The target was an excisionase family DNA-binding protein from Mycobacteriaceae. The site of interest combined helices with adjoining loops and presented a mixture of charged and nonpolar side chains.

The target sequence was: MANTWLMATEAADHAKVSTWTIREAVKQGELPAYAVGRSGRQYRLRVQDVDDWMMSRAWEPEWARPQNL

The binder was a nanobody (VHH), starting from: EVQLVESGGGLVQAGGSLGLSCSASGLTVGSAVMGWYRQAPGKQREFVARIFRSGGLAYADTVKGRFTISRDNAKNTVYLQMNSLKPEDTAVYYCSSNLSIDAGYWGQGTLVTVSS

Every structure and binding outcome described here was computed, and none came from an experiment. A script made each mutant from the baseline, the best design up to that point. The starting nanobody could not be placed reliably on the target.

The first mutant combined L57I and A58S in the binding loop CDR2 with G104A in CDR3, at positions with no assignable contacts. Computed binding went down. The mutant also lacked a dependable pose, so contacts offered no explanation, and the starting design was kept.

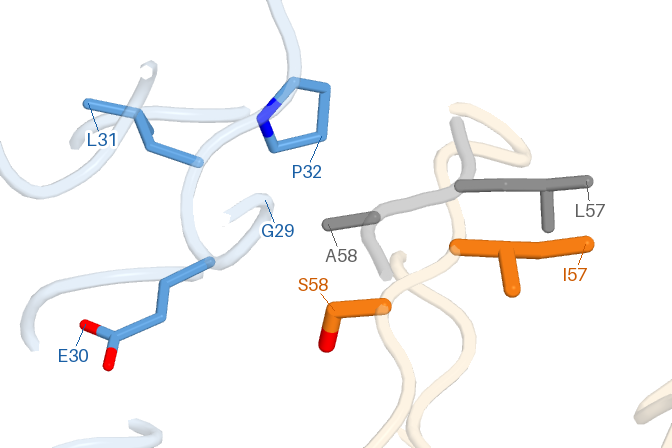
A58S and L57I near target Gly29, Glu30, Leu31 and Pro32, with old side chains in gray, new ones in orange and target residues in blue. Each close-up shows one of several predicted models, with close polar atoms joined by dashes; the text counts only contacts that most of the models share.

Next came R50N in CDR2 and L99V in CDR3, again with no known partners for the old residues. Computed binding went up, and this mutant became the baseline. A pose emerged in which Asn50 hydrogen-bonded to target Ser56 and Val99 grazed target Met55. A short, neutral amide may have fitted where a long, charged arginine could not, although either mutation could have contributed.

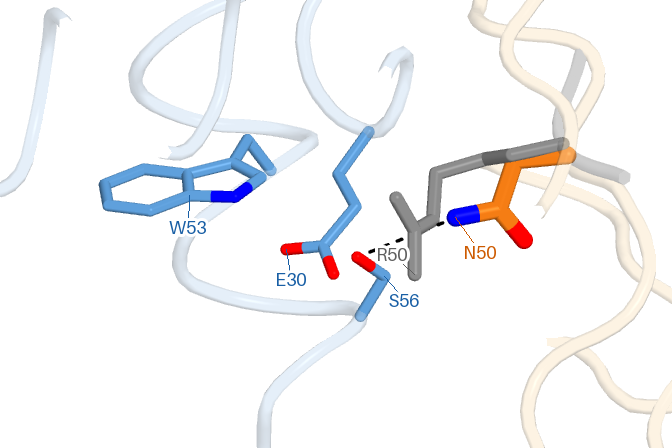
R50N beside target Glu30, Trp53 and Ser56.

F52L was then paired with L57T. Phe52 had rested against target Pro32, Asp49, Asp52 and Trp53, while Leu57 only brushed Pro32. Computed binding fell sharply, and no reliable pose remained. Leucine probably could not replace the broad aromatic face that spanned the target's loop and helix, though the threonine may also have mattered.

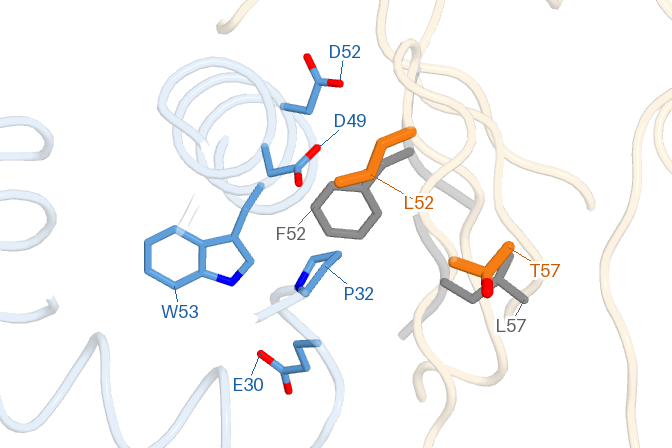
F52L and L57T with target Pro32, Asp49, Asp52 and Trp53.

A58Y and S100R enlarged two small binder residues: Ala58, which lay against target Glu30, and Ser100, which lightly touched target Met55. The result was a drop in computed binding. New contacts could not be assigned, but crowding at either position was plausible.

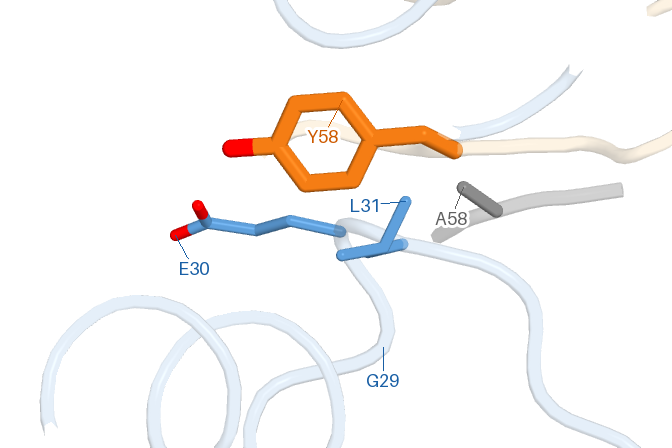
A58Y next to target Gly29, Glu30 and Leu31.

Another mutant carried F52S, R53K and S100M. Next to the broadly packed Phe52, Arg53 had contacted target Gln48 and held target Asp52 through a salt bridge and a backbone hydrogen bond; Ser100 had skimmed target Met55. Computed binding went down and the placement became uncertain. Lysine preserved the charge, but the loss of the aromatic ring or of arginine's forked hydrogen-bonding group could have been costly.

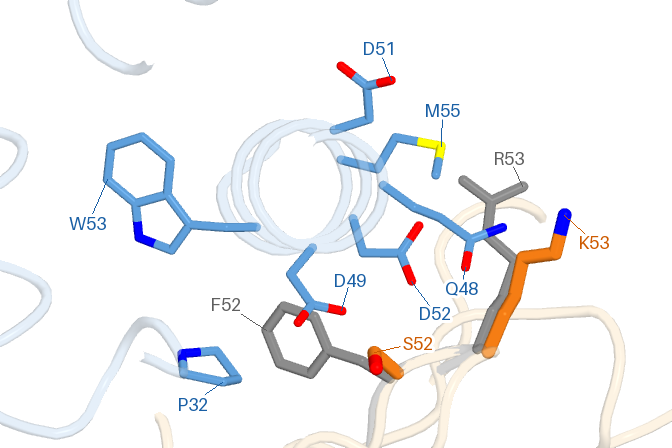
R53K and F52S laid onto the baseline pose, near target Pro32, Gln48, Asp52 and Trp53.

A58P and G104R replaced the alanine beside target Glu30 and a glycine with no consistent partner. Computed binding stayed about level, and the baseline was retained. Pro58 packed against target Glu30 and Pro32, and Arg104 hydrogen-bonded to the backbone of target Ser56. The added contacts thus brought no evident net benefit.

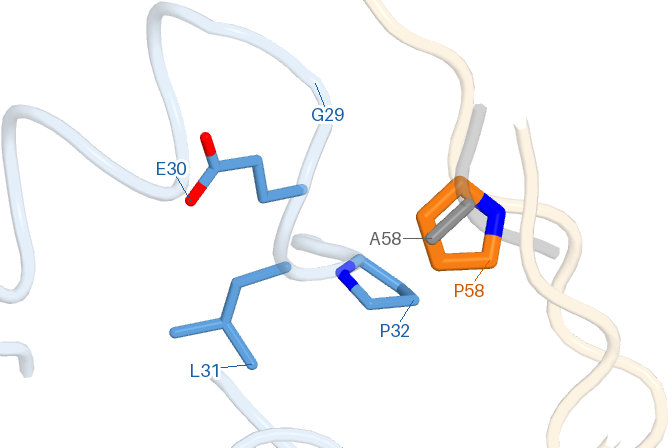
A58P alongside target Gly29, Glu30, Leu31 and Pro32.

With R53T and Y105M, the arginine paired with target Asp52 was changed along with a tyrosine that made no lasting contact. A large fall in computed binding followed, leaving no trustworthy pose. Threonine is short and uncharged, so loss of the salt bridge was the likelier cause, although Tyr105 might have supported the binder's own loop.

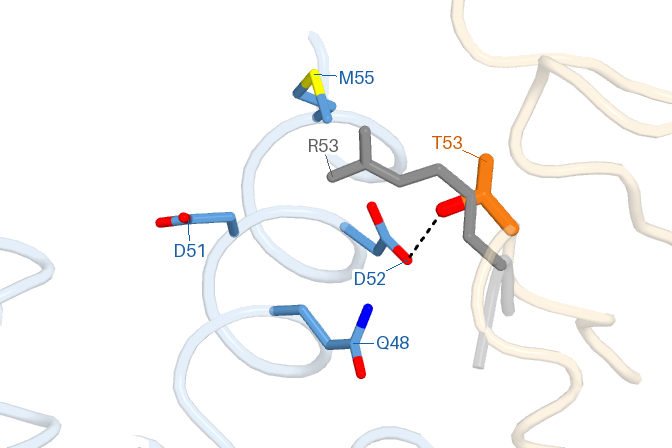
R53T near target Gln48, Asp51, Asp52 and Met55.

F52L, R53Y and N98R together altered the ring on target Trp53, the salt bridge to target Asp52, and Asn98, which lay against target Met55 and hydrogen-bonded to its backbone. Computed binding dropped steeply. The binder could no longer be positioned with confidence, perhaps because several interactions had been disturbed at once.

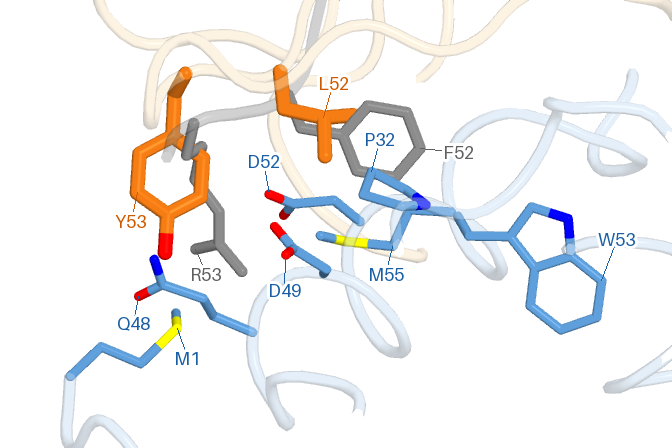
F52L and R53Y among target Pro32, Asp49, Asp52, Trp53 and Met55.

V33H in CDR1 was tested with S54Q in CDR2. Val33 had sat against target Asp52, and Ser54 had hydrogen-bonded to target Asp49. The pair sent computed binding far down, with no clear pose. Both replacements can form hydrogen bonds, but they may have been too large for the space beside this helix.

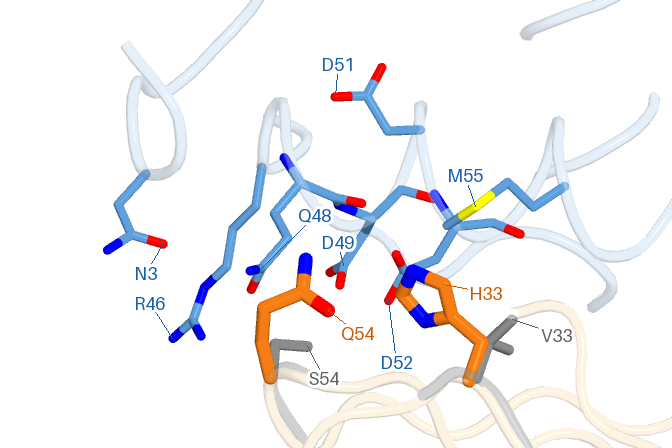
S54Q and V33H laid onto the baseline pose, near target Gln48, Asp49 and Asp52.

S54T added a methyl group to the serine bonded to target Asp49, and A58S added a hydroxyl to the alanine touching target Glu30. Computed binding declined, and the pose was unresolved. Branching may have misdirected the hydrogen bond, or binder position 58 may have preferred a nonpolar side chain.

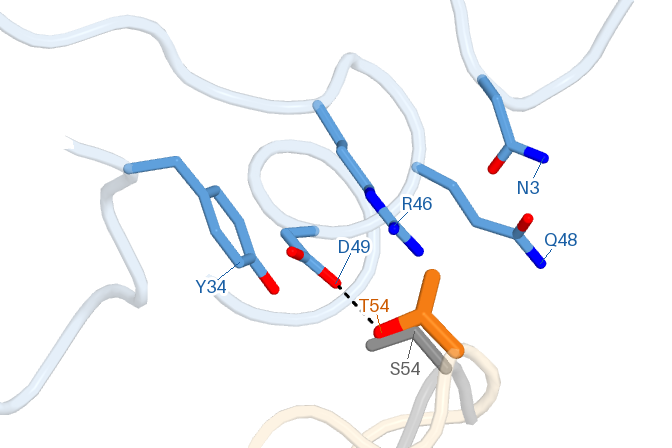
S54T with target Tyr34, Arg46, Gln48 and Asp49.

F52W and V99M enlarged the phenylalanine lying on target Pro32 and Trp53 and the valine at the edge of target Met55. Computed binding went down a long way, and no new contacts could be trusted. If position 52 was responsible, aromatic character alone was insufficient and ring size also mattered.

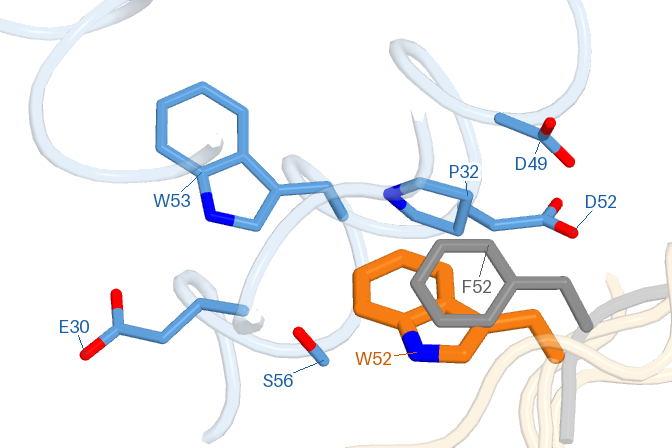
F52W amid target Pro32, Asp49, Asp52 and Trp53.

F52Y and S54Y put tyrosines at two positions that had met target Asp49, one through packing and the other through a hydrogen bond. The loss in computed binding was large, and the mutant found no settled placement. A hydroxyl on the packed ring may have been hard to accommodate, as may a bulky ring in place of serine.

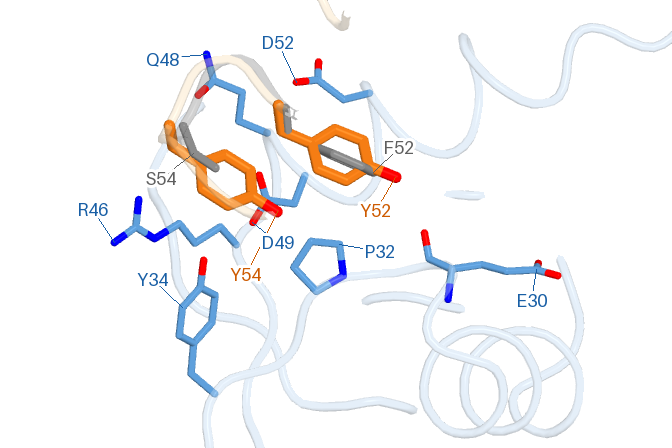
F52Y and S54Y laid onto the baseline pose, beside target Pro32, Tyr34, Asp49 and Asp52.

The mutations N50S, R53Y and A58N affected, respectively, the hydrogen bond to target Ser56, the salt bridge to target Asp52 and the contact with target Glu30. Computed binding fell heavily, without a credible pose. As in the earlier mutants lacking Arg53, weaker pairing with the aspartate was a reasonable but unisolated cause.

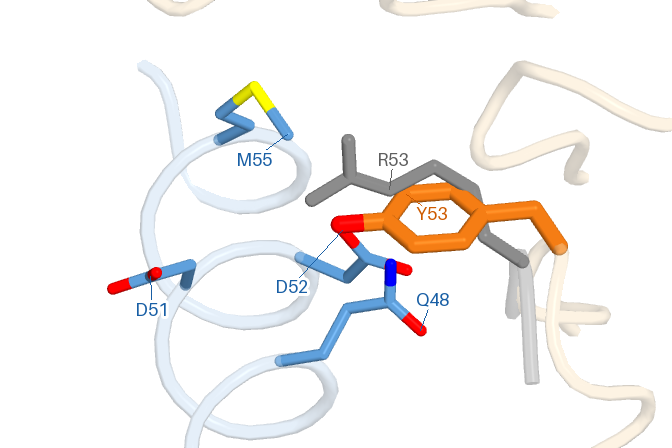
R53Y laid onto the baseline pose, by target Gln48, Asp51, Asp52 and Met55.

F52L was also combined with N98Y and G104V. Phe52 had reached across to target Pro32 and Trp53, Asn98 had engaged target Met55, and Gly104 had no regular contact. Computed binding went down markedly, and the pose became indeterminate. Removing one ring and introducing another near Met55 could each have spoiled the fit; the valine's effect could not be separated.

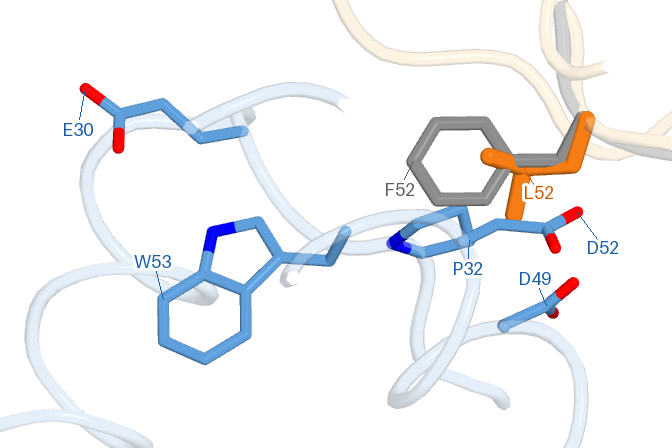
F52L laid onto the baseline pose, with target Pro32, Asp49, Asp52 and Trp53.

Y59T, N98A and I101L followed. Tyr59 had formed a backbone-to-backbone hydrogen bond with target Gly29, Asn98 had bonded to the backbone of target Met55, and Ile101 had brushed the target's Met55 and Ala58. Computed binding rose, and all three mutations entered the baseline. Thr59 kept the Gly29 bond, which needed no particular side chain. Ala98 and Leu101 both packed against Met55, and Ser100 gained a backbone hydrogen bond to target Trp59. A better nonpolar fit around the methionine may have outweighed the lost asparagine bond.

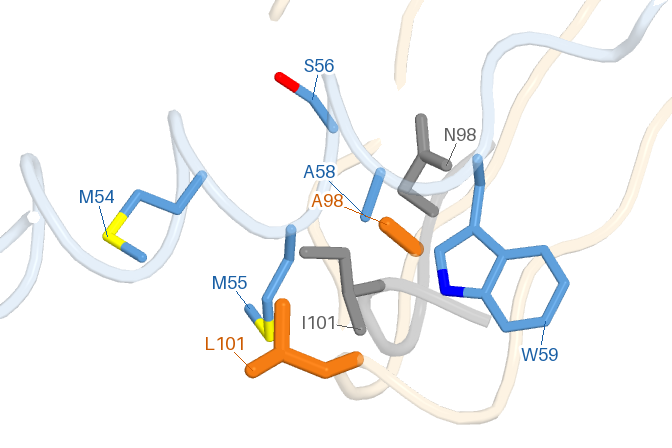
N98A and I101L near target Met54, Met55, Ser56 and Trp59.

N50R, T59Y and A98N restored three starting residues. In the new baseline, Asn50 lightly touched target Ser56, Thr59 bonded to target Gly29, and Ala98 lay on target Met55. Computed binding went down, and the defined pose was lost. Since Tyr59 and Asn98 had earlier been compatible with that pose, Arg50 was the likeliest obstacle.

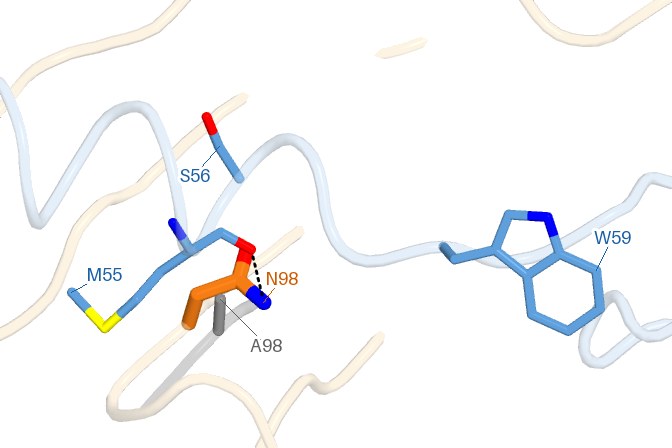
A98N beside target Met55, Ser56 and Trp59.

V33K, V99I and A103I changed the valine resting on target Asp52 and two residues in marginal contact with target Met55 and Trp59, respectively. A steep decline in computed binding resulted, with no dependable placement. Although lysine might have paired with the aspartate, all three replacements were larger and may simply have lacked room.

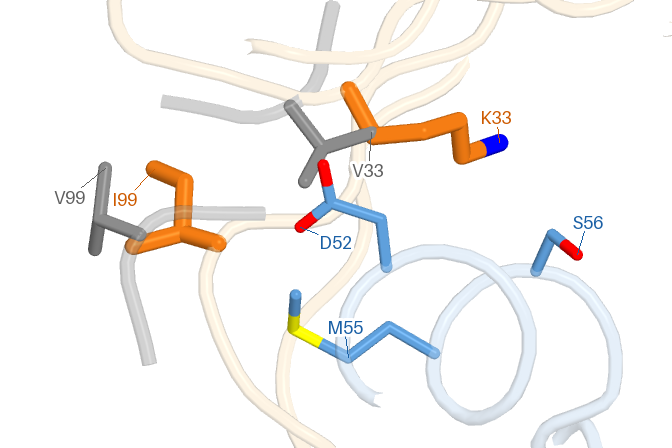
V33K and V99I with target Asp52, Met55 and Ser56.

G56V and G104V gave side chains to two binder glycines that had only skimmed target Pro32 and Trp59, respectively. Computed binding went up greatly, and the mutant became the baseline. Val56 now packed against Pro32, while Val104 lightly touched target Met55 and Trp59. Binder Tyr37 and Asn50 gained hydrogen bonds to target Ser56, and Arg53 reached Met55, while the bonds from Ser54 to target Asp49 and from Ser100 to target Trp59 disappeared. Added nonpolar surface or stiffer loops may have reseated the binder, but neither valine could be credited alone.

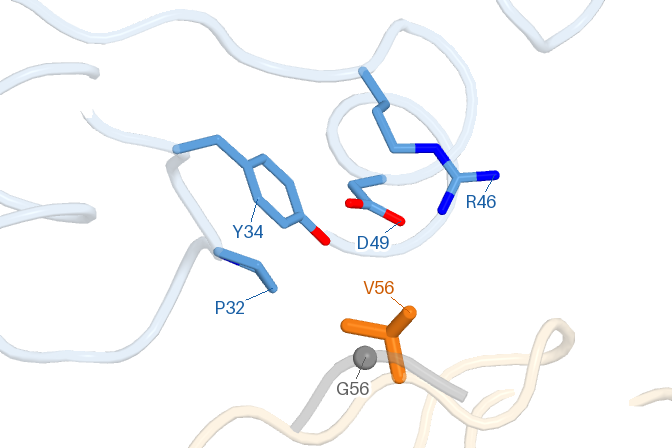
G56V near target Pro32, Tyr34, Arg46 and Asp49.

This mutant was the best design overall, carrying R50N, G56V, Y59T, N98A, L99V, I101L and G104V. Its computed binding was far above that of the start, and its interface was predicted with moderate confidence.

Its sequence was: EVQLVESGGGLVQAGGSLGLSCSASGLTVGSAVMGWYRQAPGKQREFVANIFRSGVLATADTVKGRFTISRDNAKNTVYLQMNSLKPEDTAVYYCSSAVSLDAVYWGQGTLVTVSS

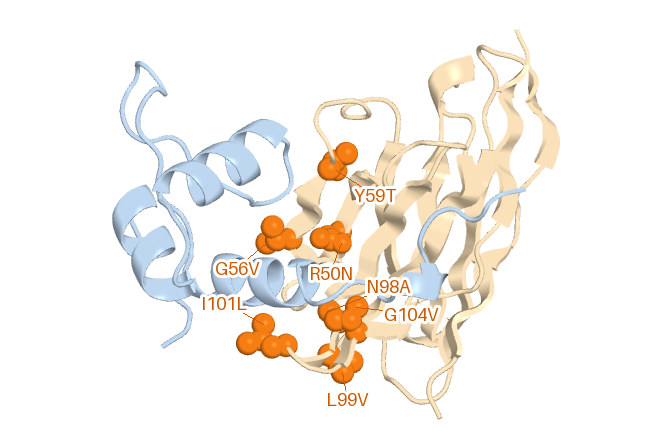
The whole final complex, with the target in pale blue, the binder in pale orange and side chains that differ from the start as orange spheres.

Taken together, the predictions favored a binder that met the target's helix with Phe52 and Arg53. The phenyl ring covered target Pro32, Asp49, Asp52 and Trp53, and the arginine formed a salt bridge with Asp52. Around them, the preferred residues were a neutral Asn50 to hydrogen-bond with target Ser56, compact nonpolar Val56 and Ala58 against the target's Glu30 to Pro32 loop, Val33 against target Asp52, and nonpolar Ala98 and Leu101 around target Met55. Binder position 59 contributed through its backbone.

The unmutated framework extended the modelled interface. Besides the bond from Tyr37, Arg45 formed a salt bridge with target Glu60, Phe47 lay on target Glu30, Asp61 made a backbone hydrogen bond with target Gln28, and Trp106 covered target Pro61 and Trp63.

Because mutations always came in groups, the preferences at single positions remained inferences. Within that limit, the predictions argued against replacing Phe52 or Arg53, returning arginine to position 50, or placing bulky residues at binder positions 33, 54 and 58. They favored keeping the aromatic ring and salt bridge intact and adding modest nonpolar surface toward target Pro32 and Met55.